Student: The target is a transglutaminase-like superfamily protein from Granulicella pectinivorans, possibly a single domain of it, and the binder is an 83-residue minibinder.

Target: MKGLRQRFRILFIRKRDLPLAMQASAWLFLAWLALDVLPGKLYLPMMRPDAREITLSDDDVQTYARRVRWSVRAAAKRVPWRAVCFHEGLAAHQMLSRAGISSLLHYGVDKTEGGGLEAHVWVTAGAWIVVGGEAYARFTEIATFGAKSK

Starting design: MSKADKLLELLSKSNQGPGNFKENLEAYGEIFFEIFDEYDEEIEEAGDDEEERKRIEEKYRRKIFRLFFRLGLYIINHPDPIR

Computed backbone of the complex, before any changes:
């Protein structure tokens, strides 16, 4: 773990977003437990978080979604546990939904050269792709998950 | 018990925290930085001792995992006012 402080240096520079980065890292940890460590399908409830009924202006929605995107992507590159598109998707989906932002988690597949399937996850808030946007166009969406209605 | 360990125990007692959601996230963040300060101190004391350095790396990896496990429990149990 040489360079532990170096690995997290961006958090020391951007202390203004420290609470959001800590929340993102914790959601990535919970996603890792649910997807990689614990038996069963504990990630399924995470795909449908409880909705919050909060009215936000369009500017507030866009601002918060951008902060979530940055926090999740920055944390995923730096946490010492596995954090790939599904973990990023679960984290972003949870954070957006808990803030009252309508969020959709998209699950898609693409056929590999070896005849198998590759899966990808991306998350949207309205027209914005918050995480998973680099590769989503290759994939055929087969499922979409929103927050649970009241 | 180290300073970071004592702070984490006090903050995570009852899974509630003493402040509002943002303030408690900031407190977990400060404990996170305290862990790095303690790590740096131990690594410096170990010098060139390769076996001691490996022990310290694993010790602090476990502290990071414990920190985010506790923070995860806190987050699950609290409403999240976004501001």
């Amino acid at each position: 773990m040489k360079g532990l402080r170096q690995r997290f240096r961006i958090l020391f520079i951007r202390k203004r977003d420290l609470p959001l980065a800590m929340q993102a890292s914790a959601w990535l940890f919970l996603a890792w437990l649910a997807l990689d460590v614990l038996p069963g399908k504990l990630y399924l409830p995470m795909m449908r978080p409880d909705a919050r009924e909060i009215t936000l202006s369009d500017d507030d929605v866009q601002t918060y979604a951008r902060r979530v995107r940055w926090s999740v992507r920055a944390a995923a590159k730096r946490v010492p546990w596995r954090a790939v598109c599904f973990h990023e998707g679960l984290a972003a989906h949870q954070m957006l939904s808990r803030a009252g932002i309508s969020s959709l988690l998209h699950y898609g597949v693409d056929k590999t050269e070896g005849g198998g399937l590759e899966a990808h996850v991306w998350v949207t808030a309205g027209a914005w792709i918050v995480v998973g946007g680099e590769a989503y166009a290759r994939f055929t969406e087969i499922a979409t998950f929103g927050a649970k209605s009241k | 018990m180290s300073k970071a360990d004592k702070l984490l125990e006090l903050l995570s007692k009852s899974n509630q925290g003493p402040g509002n959601f943002k303030e408690n996230l900031e407190a977990y963040g400060e404990i996170f930085f305290e862990i790095f300060d303690e790590y740096d101190e131990e690594i410096e004391e170990a010098g060139d001792d390769e076996e001691e350095r490996k022990r310290i790396e694993e010790k602090y990896r476990r502290k990071i995992f414990r920190l985010f496990f506790r923070l995860g429990l806190y987050i699950i149990n609290h409403p999240d006012p976004i501001r």

How does the binder sit?

Tutor: It leans mainly on its second and third helices. On helix 2, binder L25 lies against target P19 and Q23, while F32, F33 and F36 cover a patch around target F8 and F12. Binder D37 and D40 form salt bridges with target R5. On helix 3, binder F65, F68, L71 and I75 follow a largely nonpolar surface that includes target M22, A26, W27, F29 and W81. The tail reaches target R98 and A99. All structures and effects here come from computation, with no experiment behind them.

Student: What happens with F68I? The binder's phenylalanine, on helix 3, touches target M22, S25, A26, F29 and W81.

Tutor: This design is expected to be a weaker binder. Isoleucine keeps only S25 and W81, probably because it cannot span the surface that the broad ring covers. The starting design remains the current lead.

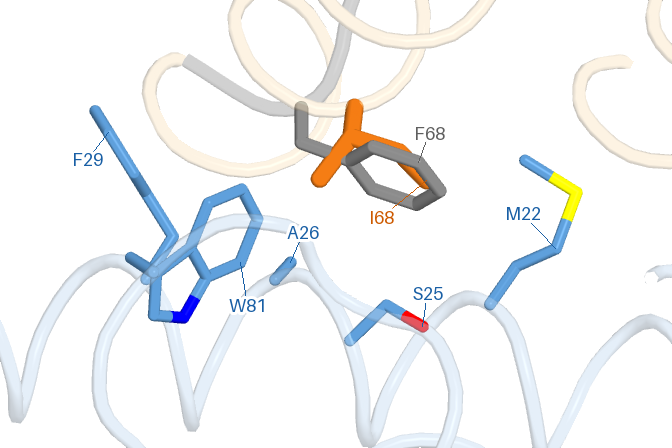
F68I beside target M22, S25, A26, F29 and W81, with the old side chain gray, the new one orange and target residues blue. The close-ups each come from a single predicted structure, whose polar contacts are dashed; the text counts only contacts that most of the models share.

Student: And D80T? In the binder's tail, D80 only grazes target Q23, R52 and R98.

Tutor: It is predicted to be tolerated, with no clear gain. Threonine hydrogen-bonds to target Q23, makes a backbone hydrogen bond with R52 and rests against R98 and A99. Binder H78 loses its backbone bond to target R98, among other shifts, so the changes may cancel. The mutation is not kept.

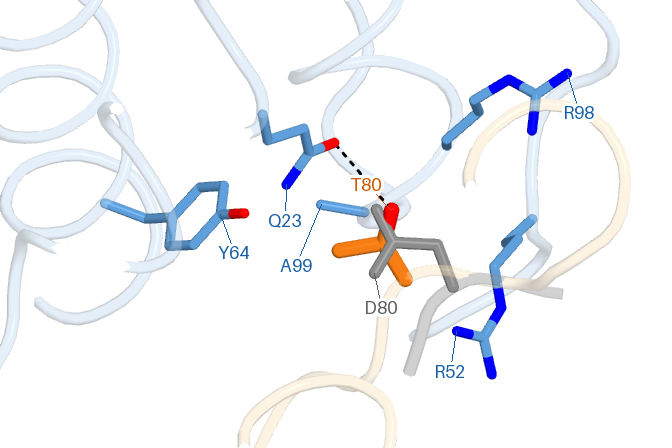
D80T with target Q23, R52, R98 and A99.

Student: Binder L71, on helix 3, rests against target M22 and A26. What does L71F do?

Tutor: The modelled interface deteriorates sharply, so the leucine stays. Phenylalanine meets the same residues, while binder I64 loses target P80 and binder I82 loses target A99. The ring may be too bulky here and shift the binder, though the contacts alone do not explain so large a drop.

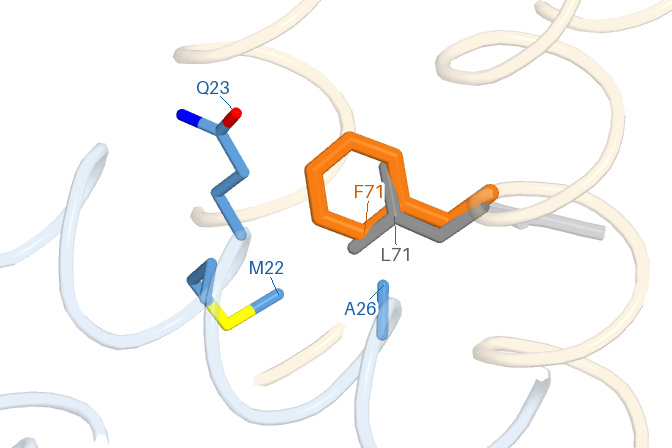
L71F with target M22, Q23 and A26.

Student: How about D80N, replacing that aspartate at the fringe of target Q23, R52 and R98?

Tutor: The modelled interaction is about as strong as before, and the current lead stands. Asparagine hydrogen-bonds to target Q23, forms the backbone bond with R52 and touches R98. Such bonds at an exposed edge compete with water, which may be why they add little.

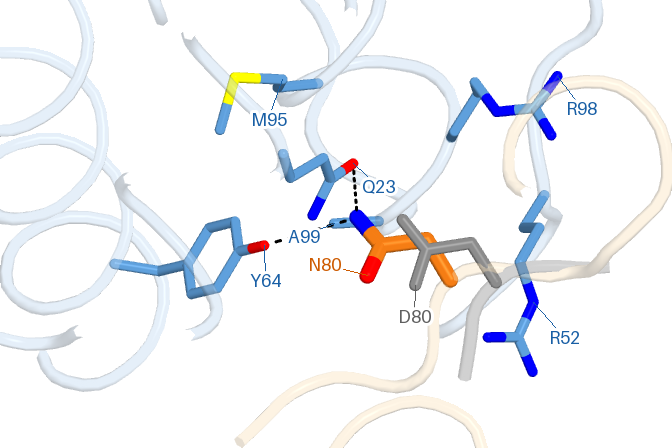
D80N with target Q23, R52, R98 and A99.

Student: Further along the tail, binder I82 touches target A99. What about I82V?

Tutor: Predicted binding hardly moves, and I82 is retained. Valine meets target I54 instead, and binder P81 picks up target R98. The tail seems able to swap one small contact for another.

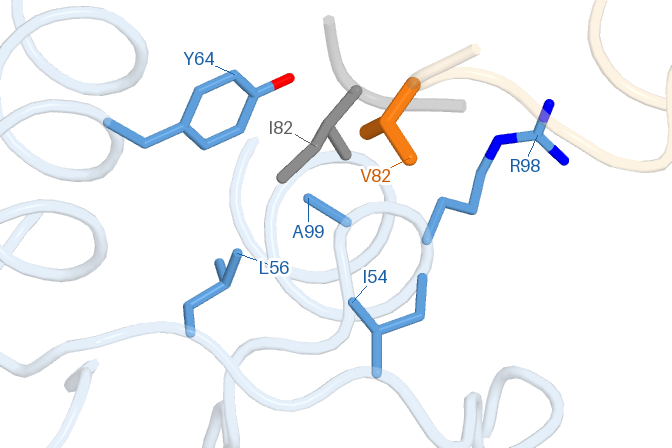
I82V near target I54, R98 and A99.

Student: What if L71R puts arginine where the binder's leucine meets target M22 and A26?

Tutor: That is predicted to be severely damaging and is discarded. The variant has no reliable bound arrangement, so its contacts cannot be described. A long, charged side chain presumably suits this nonpolar spot poorly. Together with L71F, it suggests that both size and chemistry matter here.

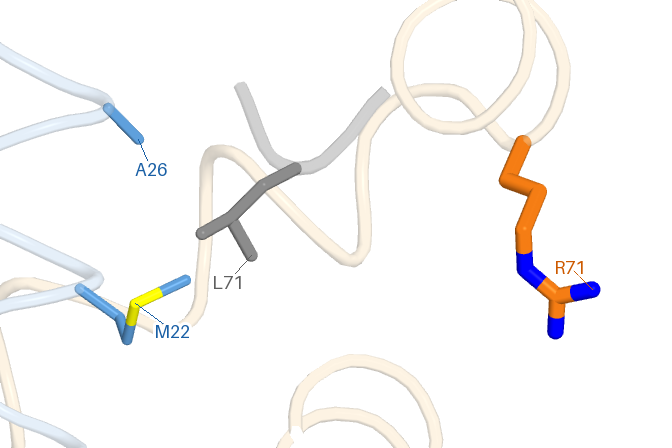
L71R, overlaid on the earlier design's pose, with target M22 and A26.

Student: Binder I75, on helix 3, contacts target Q23 and W27 and has a backbone hydrogen bond with R98. How does I75V fare?

Tutor: The modelled interface holds about level, leaving the current lead in place. Valine keeps target W27 and the R98 bond, and trades Q23 for A26. A slightly smaller branched side chain apparently does the same job.

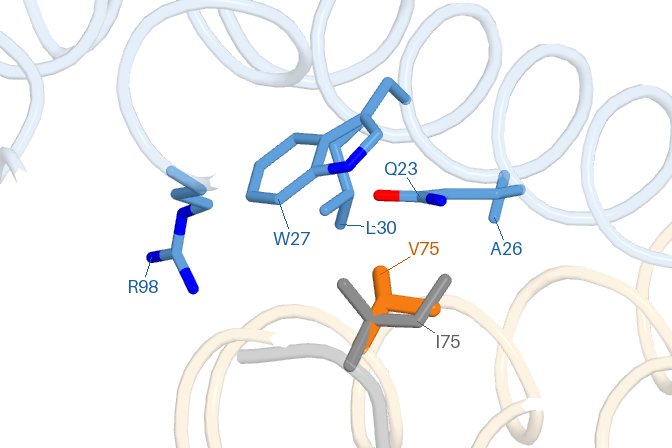
I75V with target Q23, A26, W27 and R98.

Student: On helix 2, binder K22 lies against target P19. What does K22R change?

Tutor: Very little in predicted binding, so it is not adopted. Arginine still touches target P19, although its charge comes near the like charge of target R67. Either residue can probably offer the proline the nonpolar stem of its side chain.

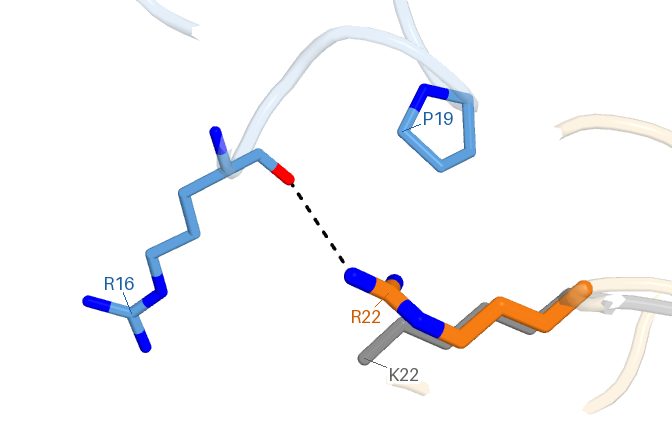
K22R with target R16 and P19.

Student: Binder Y28, also on helix 2, just brushes target M22. What about Y28L?

Tutor: The modelled interaction gets weaker, and the tyrosine stays. Leucine is just as marginal against M22, so the direct contact does not explain it. Elsewhere, binder F32 loses target F8, binder F33 loses target L18, and binder D40 loses its salt bridge to target R5, though a new one joins binder E30 to target K15. Tyrosine may help position the helix.

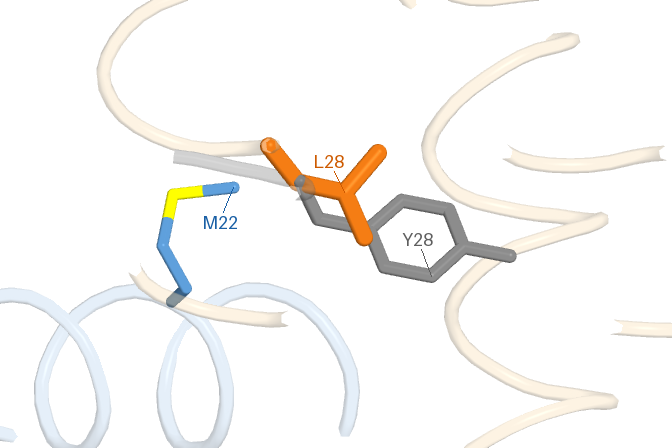
Y28L beside target M22.

Student: Binder L25 sits on helix 2 against target P19 and Q23. How does L25W do?

Tutor: It is expected to be a much weaker binder and is dropped. Tryptophan keeps those contacts and adds target M22, while binder Y39 loses target L4. The large ring may fit awkwardly; touching more residues need not mean fitting better.

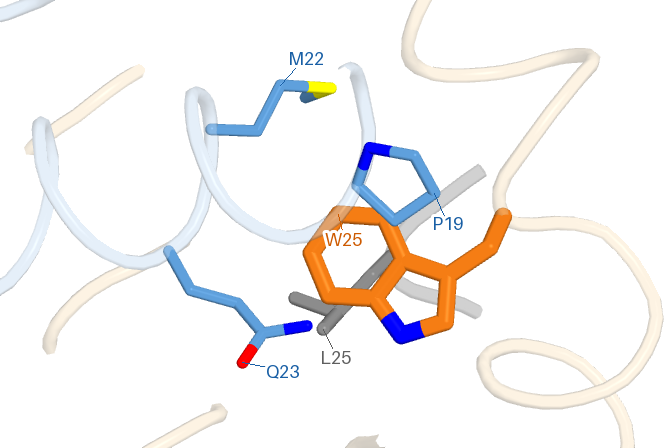
L25W with target P19, M22 and Q23.

Student: And E57D? That binder glutamate, on helix 3, has no consistent contact with the target.

Tutor: The mutation is predicted to be neutral and is not carried forward. Aspartate only skims target M1, so shortening this acid probably has little to disturb.

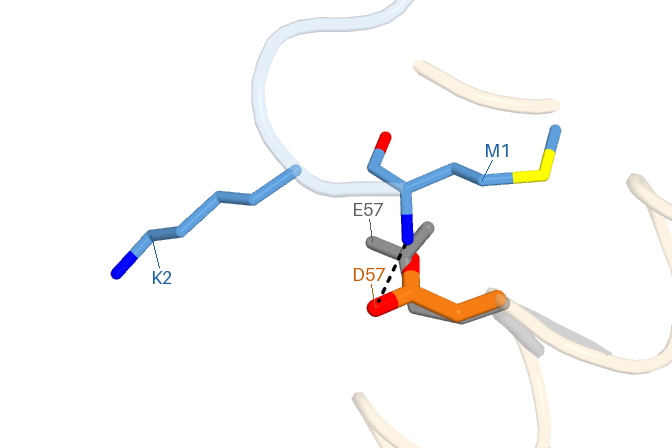
E57D near target M1 and K2.

Student: What does L25Q do, with glutamine replacing the binder leucine that meets target P19 and Q23?

Tutor: The modelled interface deteriorates badly, and the current lead is unchanged. No trustworthy binding pose emerges. A likely reason is that a polar amide cannot replace leucine's hydrophobic contact with the proline ring.

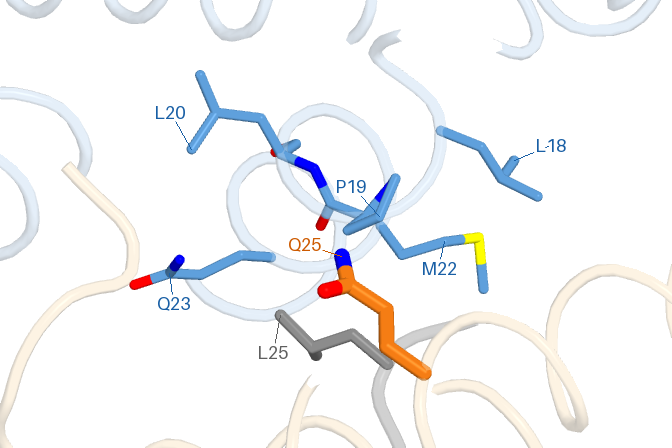
L25Q, overlaid on the earlier design's pose, with target P19, M22 and Q23.

Student: Then what about L25M, at the same spot against target P19 and Q23?

Tutor: The modelled interaction gets far weaker, so L25 remains. Methionine touches target P19, M22 and Q23, but contacts with target F12, P80 and R98 are lost elsewhere. Since bulky, polar and flexible nonpolar replacements all fare poorly, I infer that leucine's compact, branched, nonpolar shape matters.

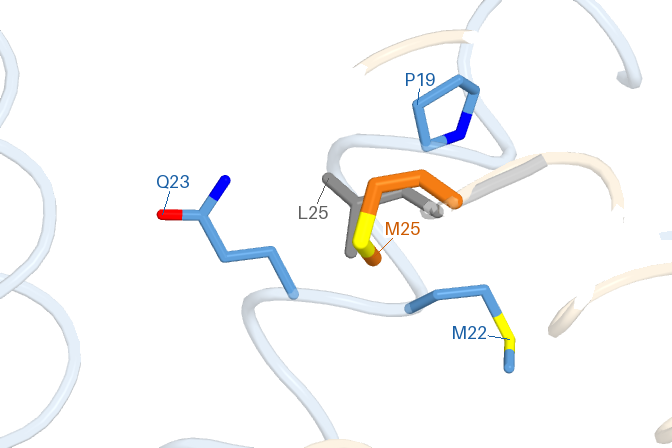
L25M with target P19, M22 and Q23.

Student: Binder F36, on helix 2, contacts target L4, R5, F8 and F12. What happens with F36A?

Tutor: This design is expected to be a stronger binder, and it becomes the current lead. Alanine touches only target L4 and R5. Binder D40 loses its salt bridge to target R5 but now meets G3 and hydrogen-bonds to the backbone of L4. Binder F33 trades target L18 for R5, and binder F32 loses target M22. Removing the ring may let the helix settle closer to the target's N-terminal end.

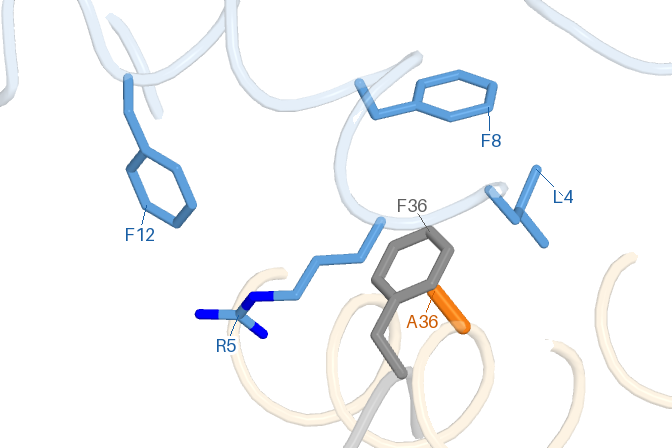
F36A with target L4, R5, F8 and F12.

Student: In that design, binder D80 has a backbone hydrogen bond with target R52. What does D80P do?

Tutor: It is predicted to be tolerated without real benefit, so the current lead keeps F36A alone. Proline retains the bond and adds contact with target R98 and A99. As with threonine and asparagine, the side chain at this loop position seems to matter little.

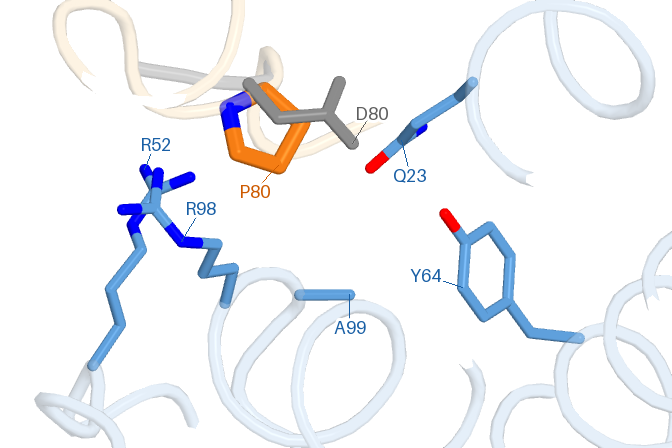
D80P with target Q23, R52, R98 and A99.

Student: Binder F33, on helix 2, now touches target R5, F8 and F12. How about F33W?

Tutor: The modelled interface is essentially as good as before, and the mutation is not taken up. Tryptophan keeps target R5 and F12 and exchanges F8 for R9. There appears to be room for either ring.

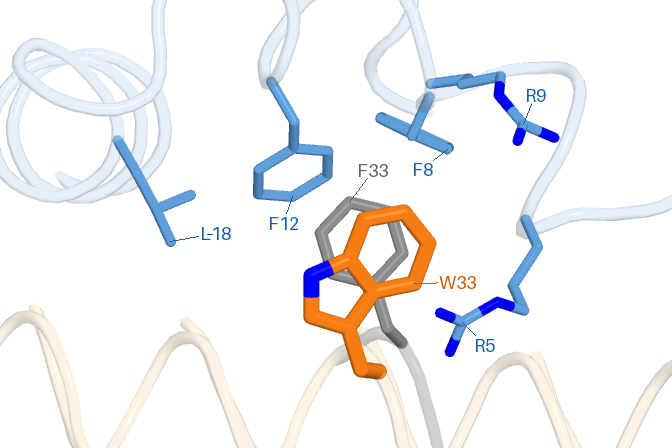
F33W with target R5, F8, R9 and F12.

Student: Its neighbor, binder F32, touches target F8 in the current lead. What does F32L do?

Tutor: The mutation is predicted to be advantageous and is kept. Leucine holds target F8 and regains M22, which this position lost with F36A. Binder D37 also settles against target R5, binder I82 reaches target P19, and binder R83 meets target A99. The smaller side chain may fit better between F8 and M22, though its effect is known only alongside A36.

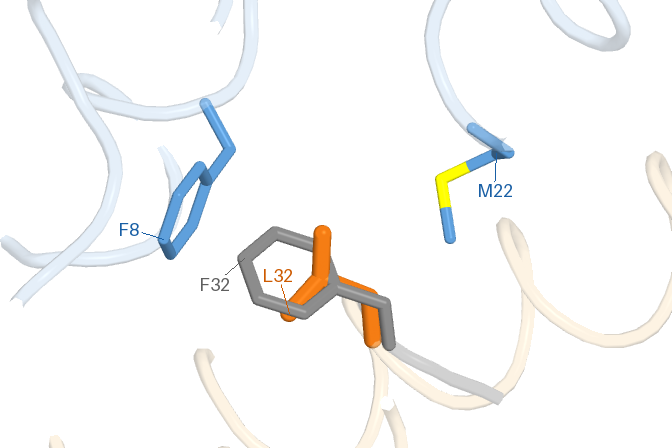
F32L with target F8 and M22.

Student: Which design comes out best overall?

Tutor: The one combining F36A and F32L. It is expected to be a stronger binder than the start, and its interface is modelled with confidence.

Final design: MSKADKLLELLSKSNQGPGNFKENLEAYGEILFEIADEYDEEIEEAGDDEEERKRIEEKYRRKIFRLFFRLGLYIINHPDPIR

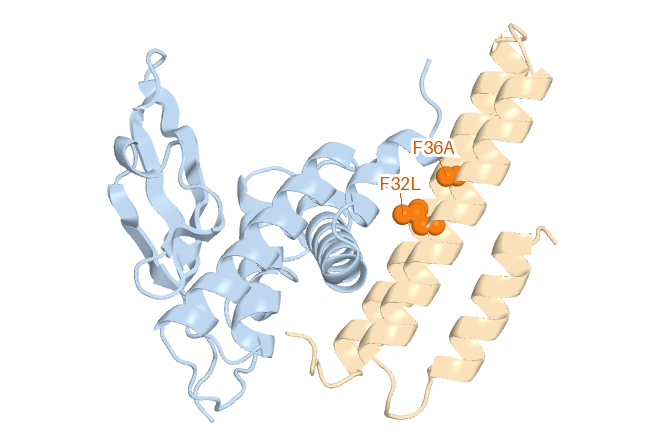
The whole final complex, with the target pale blue, the binder pale orange and the side chains that differ from the start as orange spheres.

Student: So what does this target want from a binder?

Tutor: The predictions favor well-fitted nonpolar side chains on both helices. They favor leucine at binder position 25, against target P19, and at 71, against target M22 and A26, plus a broad ring at 68 reaching target F29 and W81. Binder F65 and F69 also cover target F29, although no mutation tests them. Near target L4, R5 and F8, less bulk is favored at two positions, with alanine at binder 36 and leucine at 32, while 33 accepts phenylalanine or tryptophan. Beside them, binder D37 pairs with target R5 and binder D40 bonds to the target's backbone.

Binder positions 22, 57, 75 and 82 tolerate the conservative mutations tried, and 80 accepts more varied ones, all without clear gain. The predictions argue against bulky or polar residues at binder 25 and 71, even methionine at 25, and against trading the rings of Y28 and F68 for smaller aliphatic side chains.